User: This site mixes exposed hydrophobic side chains and open backbone with arginines, so a binder has to cover greasy surface while accommodating positive charge. The target is a HAD family phosphatase from an unclassified Actinomadura, possibly just one domain.

Target sequence: MAQYRSLAYKTGRRWRWVADAIEECGVITGFETGAVSVQQFTDTVRSLFPHGCLSAQDVVVAWQSVLGFTVVEIVHAVRALAADGRLLLASNTNPLHWQSVTSHLLTARIEAPAVLSFEVGYAKPSPNFFSAIFDADQRVADQAIFIDDLEQNVTAARRCGIPGRMHTDPLETAKWLRKLLAAR

Starting minibinder: MRIEVYKDGELVATLEVRKDPLGEPYLVVYVNGNVYVFYLDYFEKRADKNEKVTFYVEGITLTFFLKGDYFVVILRFPDGRTIVVKIPKSYFDN

Co-folded model of the target and the binder:
């Protein structure tokens, strides 16, 4: 959302039109699976608008927008799991967005290994993404729970043998994560 | 400590220093129902390099750095207006 509103402001277009144009051209999927480089991504986005309308830096800034956490209770629970070595991040993302995400995680004292769609070449809900999760940490086979806010991703994790939990209410998720910490 | 940031009569951000469950102080920034968490030690490690950290949050550009005895937060809005918040580092003492 923020990336499309940023470009809408720069181009004088409605943000919905910007979102539709970029999503319909298919470049997002390629960017999130590593098939499209940062330079190819910025060139493609710029080509959807009149010549000279956007710089490459305008696109970079738009895609480096960060969405925060919903409640501080999740931040504290996630940080504690990370400190215990019990957190693996599994994200559909791209190099621009991930750079901003990692900076914010570090400022929140959160460090954890990550499986990233643009690095492994597959995105959730692809079974190959979950295969990469197993390769990243052998404990996933019998000691992990997958948490995601998209049902298709939770369903895909379950089909791959990973117990899954829907994230819907941030306070309930925070309480559940704290129970995991206590159950060591 | 709690600072409310208004633009054109609307609350656009709240900054608050809180203590985490281990009693350690941190800055939380609230924007449009989302939270962003910052511990001072990240910025202390970067103070010698004069390094600023920038986040793009819901149309606002947030810039964080240490200067002297202050943790400085600059909010830049899409219309070009800026608001500067200086938080004494003493608020982050245990």
């Amino acid at each position: 959302m923020a990336q499309y509103r940023s470009l809408a402001y720069k181009t004088g277009r409605r943000w919905r039109w910007v979102a539709d144009a970029i999503e319909e051209c298919g470049v997002i999927t390629g960017f999130e699976t590593g098939a499209v480089s940062v330079q190819q991504f910025t060139d493609t986005v710029r080509s959807l608008f009149p010549h000279g309308c956007l710089s490459a830096q305008d696109v970079v800034v738009a895609w480096q927008s960060v969405l925060g956490f919903t409640v501080v209770e999740i931040v504290h629970a996630v940080r504690a799991l990370a400190a215990d070595g019990r957190l693996l991040l599994a994200s559909n993302t791209n190099p621009l967005h991930w750079q901003s995400v990692t900076s914010h995680l570090l400022t929140a004292r959160i460090e954890a290994p990550a499986v990233l769609s643009f690095e492994v070449g597959y995105a959730k809900p692809s079974p190959n993404f979950f295969s990469a999760i197993f390769d990243a940490d052998q404990r996933v086979a019998d000691q992990a729970i997958f948490i995601d806010d998209l049902e298709q991703n939770v369903t895909a994790a379950r089909r791959c043998g990973i117990p899954g939990r829907m994230h819907t209410d941030p306070l309930e998720t925070a309480k559940w994560l704290r129970k995991l910490l206590a159950a060591r | 400590m709690r600072i409310e940031v208004y633009k054109d009569g609307e609350l656009v951000a709240t900054l608050e220093v809180r203590k985490d469950p281990l009693g350690e102080p941190y800055l939380v920034v609230y924007v449009n129902g989302n939270v962003y968490v910052f511990y001072l030690d990240y910025f202390e490690k970067r103070a010698d390099k004069n390094e600023k950290v920038t986040f793009y949050v819901e149309g606002i550009t947030l810039t964080f750095f240490l200067k002297g005895d202050y943790f400085v937060v600059i909010l830049r809005f899409p219309d070009g207006r800026t608001i500067v918040v200086k938080i004494p580092k003493s608020y982050f003492d245990n």

How do the two meet?

Expert: A binder strand pairs with the target's backbone at Phe69, and the following loop lies against the target's Arg79 and Thr107 to Arg109. All structures and outcomes here are computational estimates, and none has been measured. Each design is compared with the parent, the best binder so far.

User: What about swapping the binder's aspartate 20 to leucine and tyrosine 39 to glutamate? Asp20 forms a salt bridge with target Arg79, while Tyr39 hydrogen-bonds to that arginine and packs against it, Ala108 and Arg109.

Expert: The design ranks far worse, with no reliable binding arrangement predicted. Losing a charge pair and an aromatic ring together may strip this patch of its support. The parent stays.

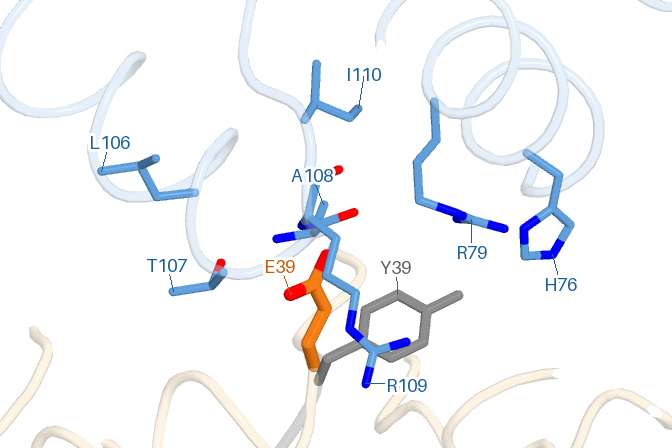
Tyrosine 39 to glutamate, overlaid on the parent's pose near target Arg79 and Arg109, with the old side chain gray, the new orange and the target blue. In every panel, a dashed line is a polar contact in that particular model; only those that persist from model to model count as bonds in the text.

User: And aspartate 41 to glutamine with valine 57 to phenylalanine? Asp41 pairs with target Arg109, and Val57 grazes target Val66.

Expert: This underperforms in silico and is dropped. Gln41 still hydrogen-bonds to Arg109, and Phe57 reaches target Leu67, but binder Tyr39 loses its bond to Arg79. Giving up the salt bridge may cost more than the ring adds.

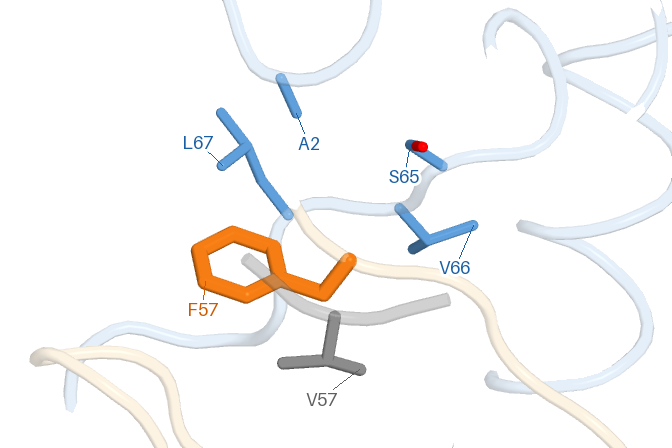
Valine 57 to phenylalanine, beside target Val66 and Leu67.

User: Suppose valine 57 goes to isoleucine, and phenylalanine 38 to threonine? Phe38 rests on target His104 and Thr107.

Expert: The pair is predicted to be neutral, so the parent stands. Ile57 meets target Leu67, while Thr38 only brushes Thr107. A small gain may offset a small loss.

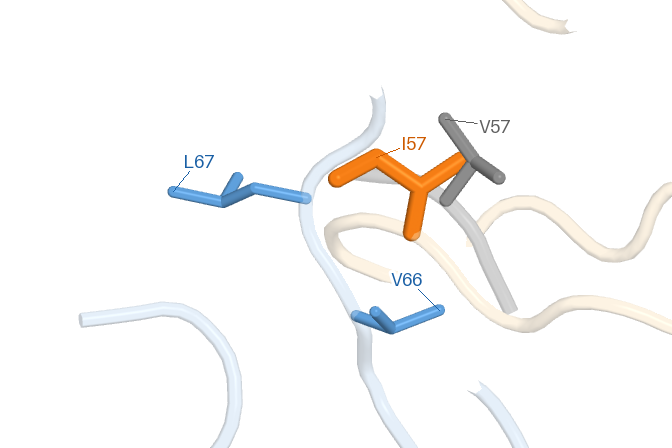
Valine 57 to isoleucine, near target Val66 and Leu67.

User: What of leucine 22 to alanine and tyrosine 91 to glutamate? Both are loop residues without steady target contact.

Expert: The design ranks better and becomes the parent. Neither new residue engages the target. Binder Asn34 gains a hydrogen bond to the backbone of target Gly68, but that also appears in designs that fail to improve, so the contacts don't explain the result.

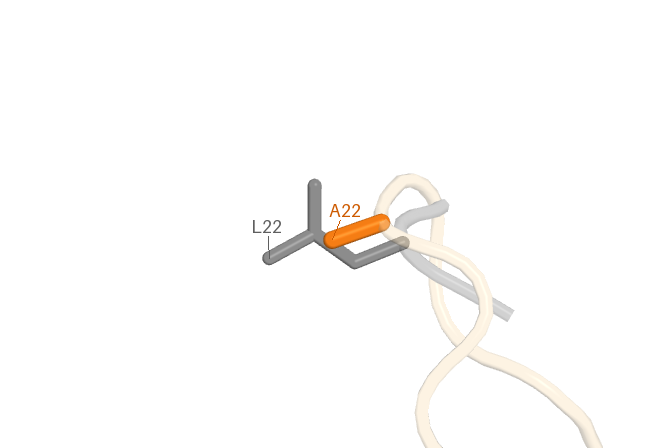
Leucine 22 to alanine, with no target residue close enough to draw.

User: How about phenylalanine 38 to leucine and glycine 59 to leucine? Phe38 now packs against target Thr107, and Gly59 has no lasting contact.

Expert: These swaps are predicted to be beneficial, and both are carried forward. Leu38 keeps the Thr107 contact, Leu59 settles against target Tyr9, and binder Glu58 gains a salt bridge with target Arg5. Covering an aromatic ring with leucine plausibly extends the interface, though neither swap is tested alone.

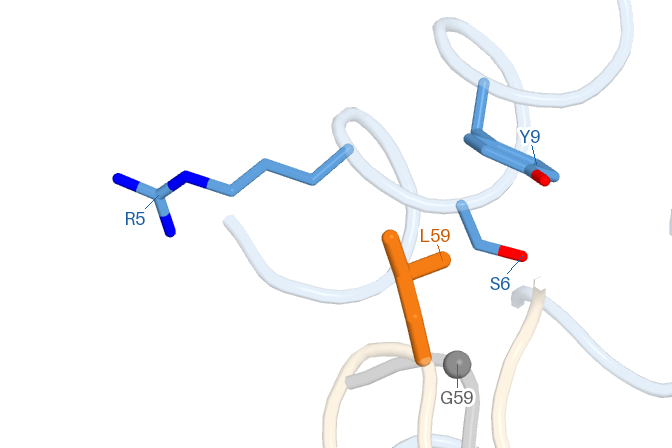
Glycine 59 to leucine, facing target Arg5, Ser6 and Tyr9.

User: What happens with arginine 18 to phenylalanine and tyrosine 39 to tryptophan? Arg18 skims target Val72, and Tyr39 still sits against target Arg79, Ala108 and Arg109.

Expert: The combination ranks worse and is set aside. Phe18 makes no steady contact. Trp39 keeps the packing without the Arg79 hydrogen bond, and binder Pro21 and Val37 lose contact with target His76 and Ala108, respectively. The larger ring may displace its neighbors.

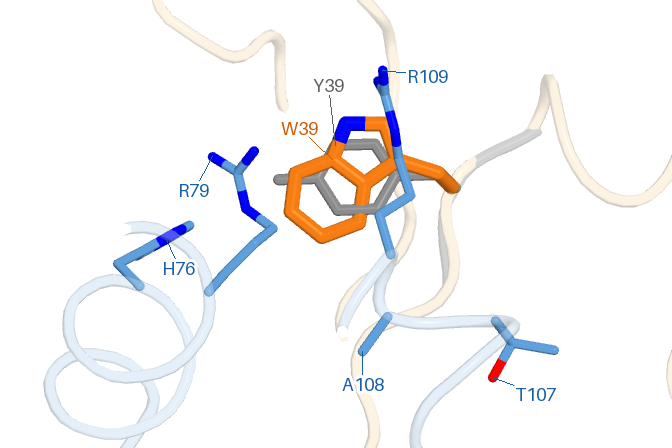
Tyrosine 39 to tryptophan, among target Arg79, Ala108 and Arg109.

User: And phenylalanine 43 to aspartate with leucine 59 to glutamine? They cover target Thr107 and Tyr9, respectively.

Expert: The prediction is strongly deleterious, with no dependable placement of the binder, so the parent remains. Two separate hydrophobic contacts turn polar at once, and either could be responsible.

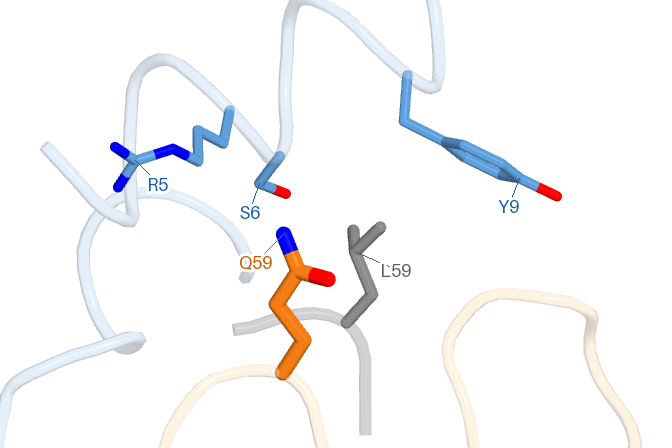
Leucine 59 to glutamine, overlaid on the parent's pose near target Arg5, Ser6 and Tyr9.

User: What about methionine 1 to leucine and isoleucine 74 to valine? Neither has a steady partner on the target.

Expert: They are predicted to be harmless but bring no gain, and are not kept. Both new residues also stay off the target, which fits conservative swaps outside the interface.

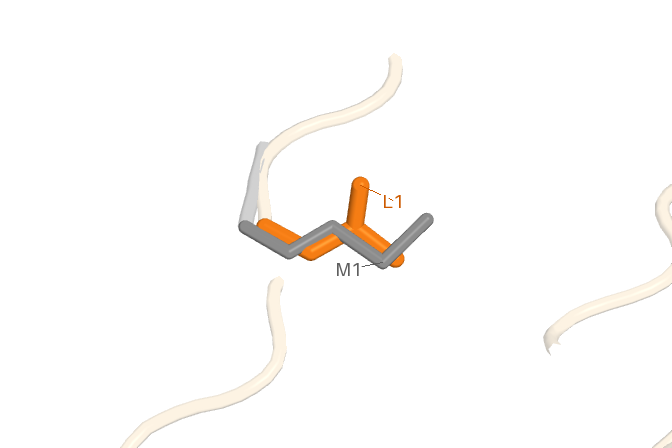
Methionine 1 to leucine, with no target residue within drawing range.

User: Then arginine 18 to leucine with tyrosine 36 to aspartate? Arg18 lightly touches target Val72, and Tyr36 lies on target Gly68 and His104.

Expert: The design ranks about level with the parent, which stays. Leu18 has no steady contact, and Asp36 hydrogen-bonds to His104. That bond may compensate for the lost packing, or the ring may simply contribute little.

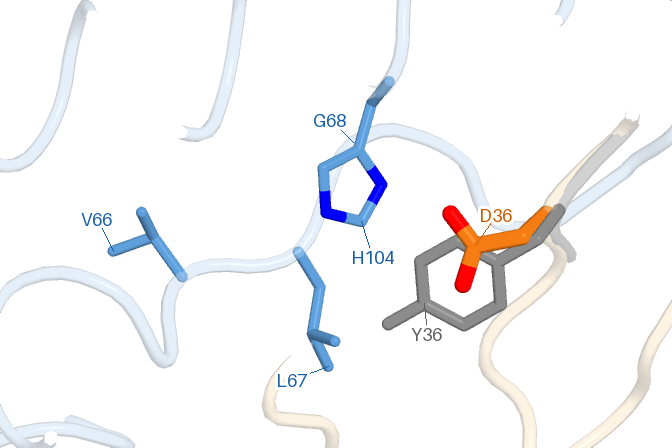
Tyrosine 36 to aspartate, near target Gly68 and His104.

User: How do aspartate 41 to methionine and phenylalanine 55 to isoleucine fare? Asp41 holds the salt bridge to target Arg109, and Phe55 covers target Ser103 and His104.

Expert: They underperform badly in silico, yielding no trustworthy complex, and are discarded. Methionine cannot pair with arginine's charge, and isoleucine offers no flat face to histidine. Both losses may matter.

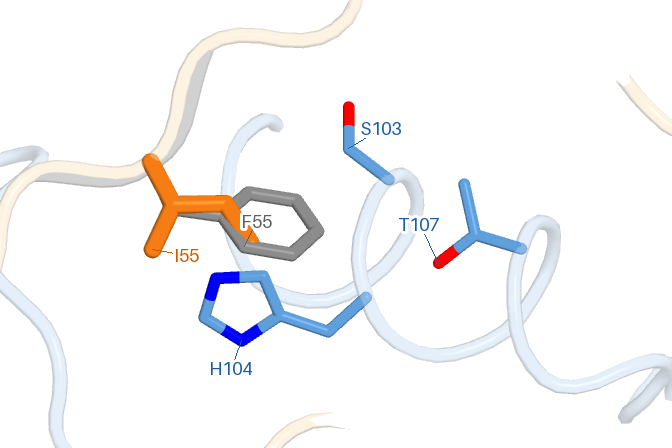
Phenylalanine 55 to isoleucine, overlaid on the parent's pose by target Ser103, His104 and Thr107.

User: What about leucine 38 to glutamine and tyrosine 39 to phenylalanine? Leu38 touches target Thr107, and Tyr39 both packs against and hydrogen-bonds to target Arg79.

Expert: The predicted effect is neutral, leaving the parent in place. Gln38 packs against Thr107 and hydrogen-bonds to it, while Phe39 retains tyrosine's packing. The ring seems to matter more than its hydroxyl, unless the new glutamine bond masks a loss.

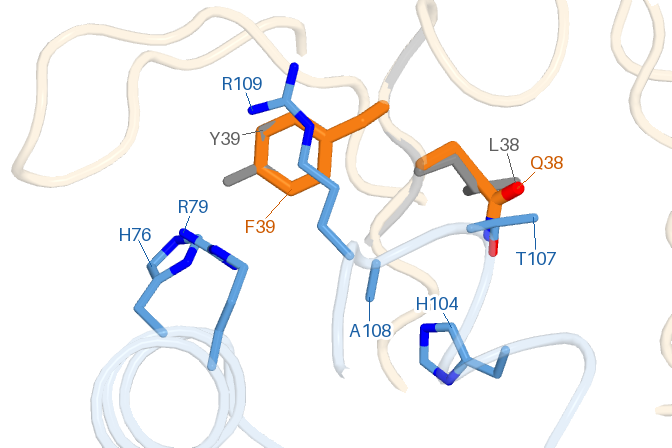
Tyrosine 39 to phenylalanine and leucine 38 to glutamine, near target Arg79, Thr107 and Arg109.

User: And valine 37 to alanine with phenylalanine 43 to isoleucine? Val37 contacts target Val75 and Ala108, and Phe43 contacts target Thr107.

Expert: This pair is predicted to be harmful and goes no further. Ala37 still meets Ala108 but no longer reaches Val75, and Ile43 loses Thr107. The smaller side chains probably leave gaps in the hydrophobic center.

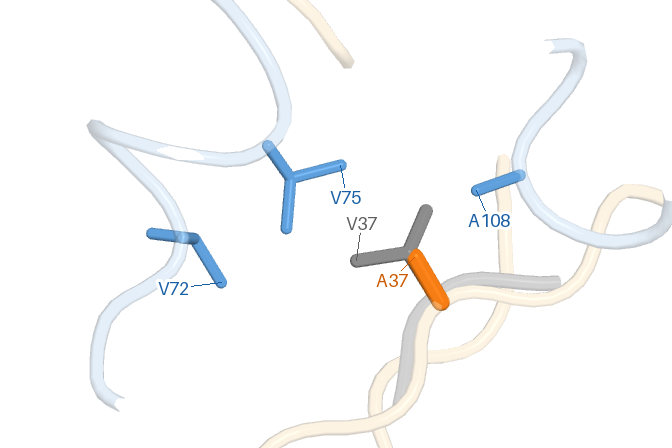
Valine 37 to alanine, opposite target Val72, Val75 and Ala108.

User: Consider asparagine 34 to lysine and proline 78 to alanine. Asn34 touches target Leu67 and bonds to the Gly68 backbone. Pro78 packs against target Tyr9 and bonds to it through its own backbone.

Expert: The ranking is essentially unchanged, so the parent holds. Lys34 still touches Gly68 and Ala78 still touches Tyr9, but both hydrogen bonds disappear. They may be worth little where water can replace them.

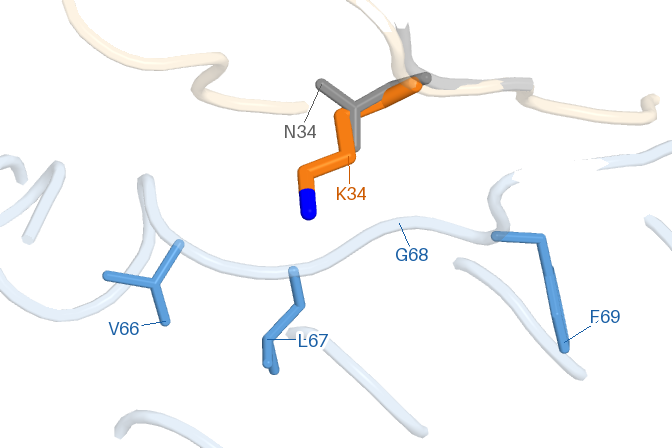
Asparagine 34 to lysine, alongside target Leu67, Gly68 and Phe69.

User: What of glutamate 58 to serine and leucine 59 to alanine? Glu58 pairs with target Arg5, and Leu59 leans on target Tyr9.

Expert: The design ranks worse and is not adopted. Ser58 only grazes target Ala2, Ser6 and Ser65, and Ala59 loses Tyr9. The shorter side chains likely loosen this loop's hold on the target's first helix.

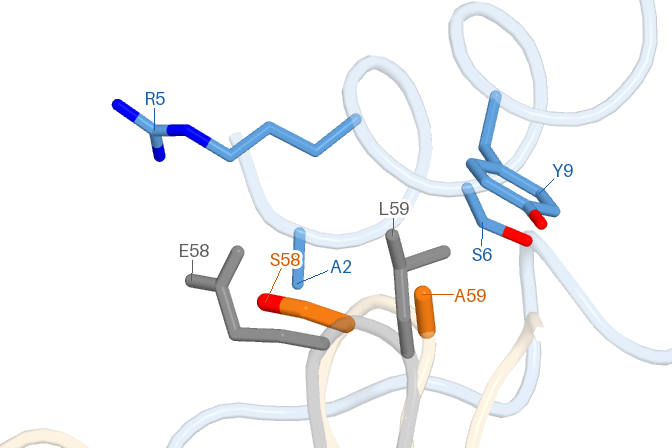
Glutamate 58 to serine and leucine 59 to alanine, near target Arg5, Ser6 and Tyr9.

User: How about glutamate 24 to tyrosine with tyrosine 39 to glutamine? Glu24 forms a salt bridge with target Arg109, and Tyr39 packs against both Arg79 and Arg109.

Expert: These are predicted to be severely harmful, leaving the binder's position uncertain, and the parent stays. Once again an acid and the ring are lost together, which suggests that the arginine patch needs at least one of them.

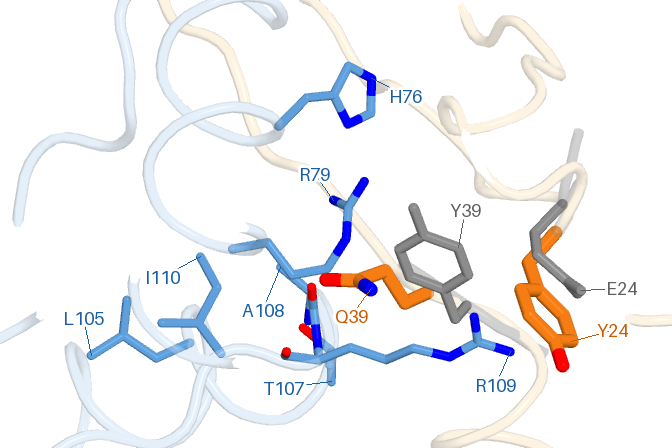
Tyrosine 39 to glutamine and glutamate 24 to tyrosine, overlaid on the parent's pose near target Arg79 and Arg109.

User: And valine 28 to alanine with tyrosine 36 to isoleucine? Val28 rests on target Val72, and Tyr36 on target Gly68 and His104.

Expert: The design outperforms the parent in silico and replaces it. Ala28 and Ile36 only brush Val72 and His104, respectively, but the backbone of binder Val37 gains hydrogen bonds to His104 and Thr107 while losing one to Ala108. Less bulk may let the strand seat differently, though similar bonds appear in designs that don't improve.

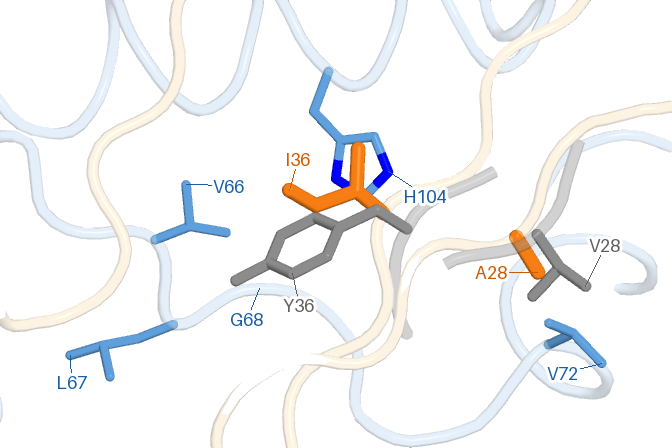
Tyrosine 36 to isoleucine and valine 28 to alanine, near target Gly68, Val72 and His104.

User: Which design is best overall?

Expert: That one, which ranks far better than the start and has a confidently predicted interface. It carries Ala22, Ala28, Ile36, Leu38, Leu59 and Glu91.

Final sequence: MRIEVYKDGELVATLEVRKDPAGEPYLAVYVNGNVIVLYLDYFEKRADKNEKVTFYVELITLTFFLKGDYFVVILRFPDGRTIVVKIPKSEFDN

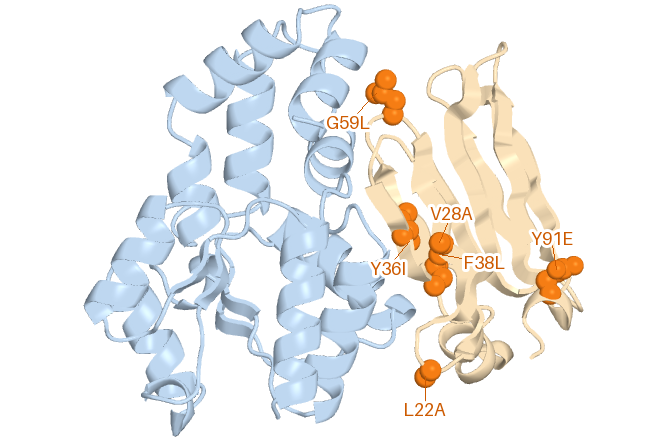
The whole final complex, with the target pale blue, the binder pale orange and side chains that differ from the start as orange spheres.

User: So what does this target want from a binder?

Expert: The predictions favor a hydrophobic center flanked by acids, although paired swaps leave individual contributions uncertain. Binder Val35 pairs with the backbone of target Phe69, Val37 covers target Val75 and Ala108, and Phe43 and Phe55 cover target Thr107 and His104. Binder Asp20, Asp41 and Glu58 meet target Arg79, Arg109 and Arg5, respectively. Binder position 39 suits tyrosine or phenylalanine, and 59 suits leucine against target Tyr9, while 34, 36 and 38 tolerate varied side chains.

The predictions argue against removing those acids, shrinking the central hydrophobic residues or making them polar, and putting glutamate, glutamine or tryptophan at binder position 39.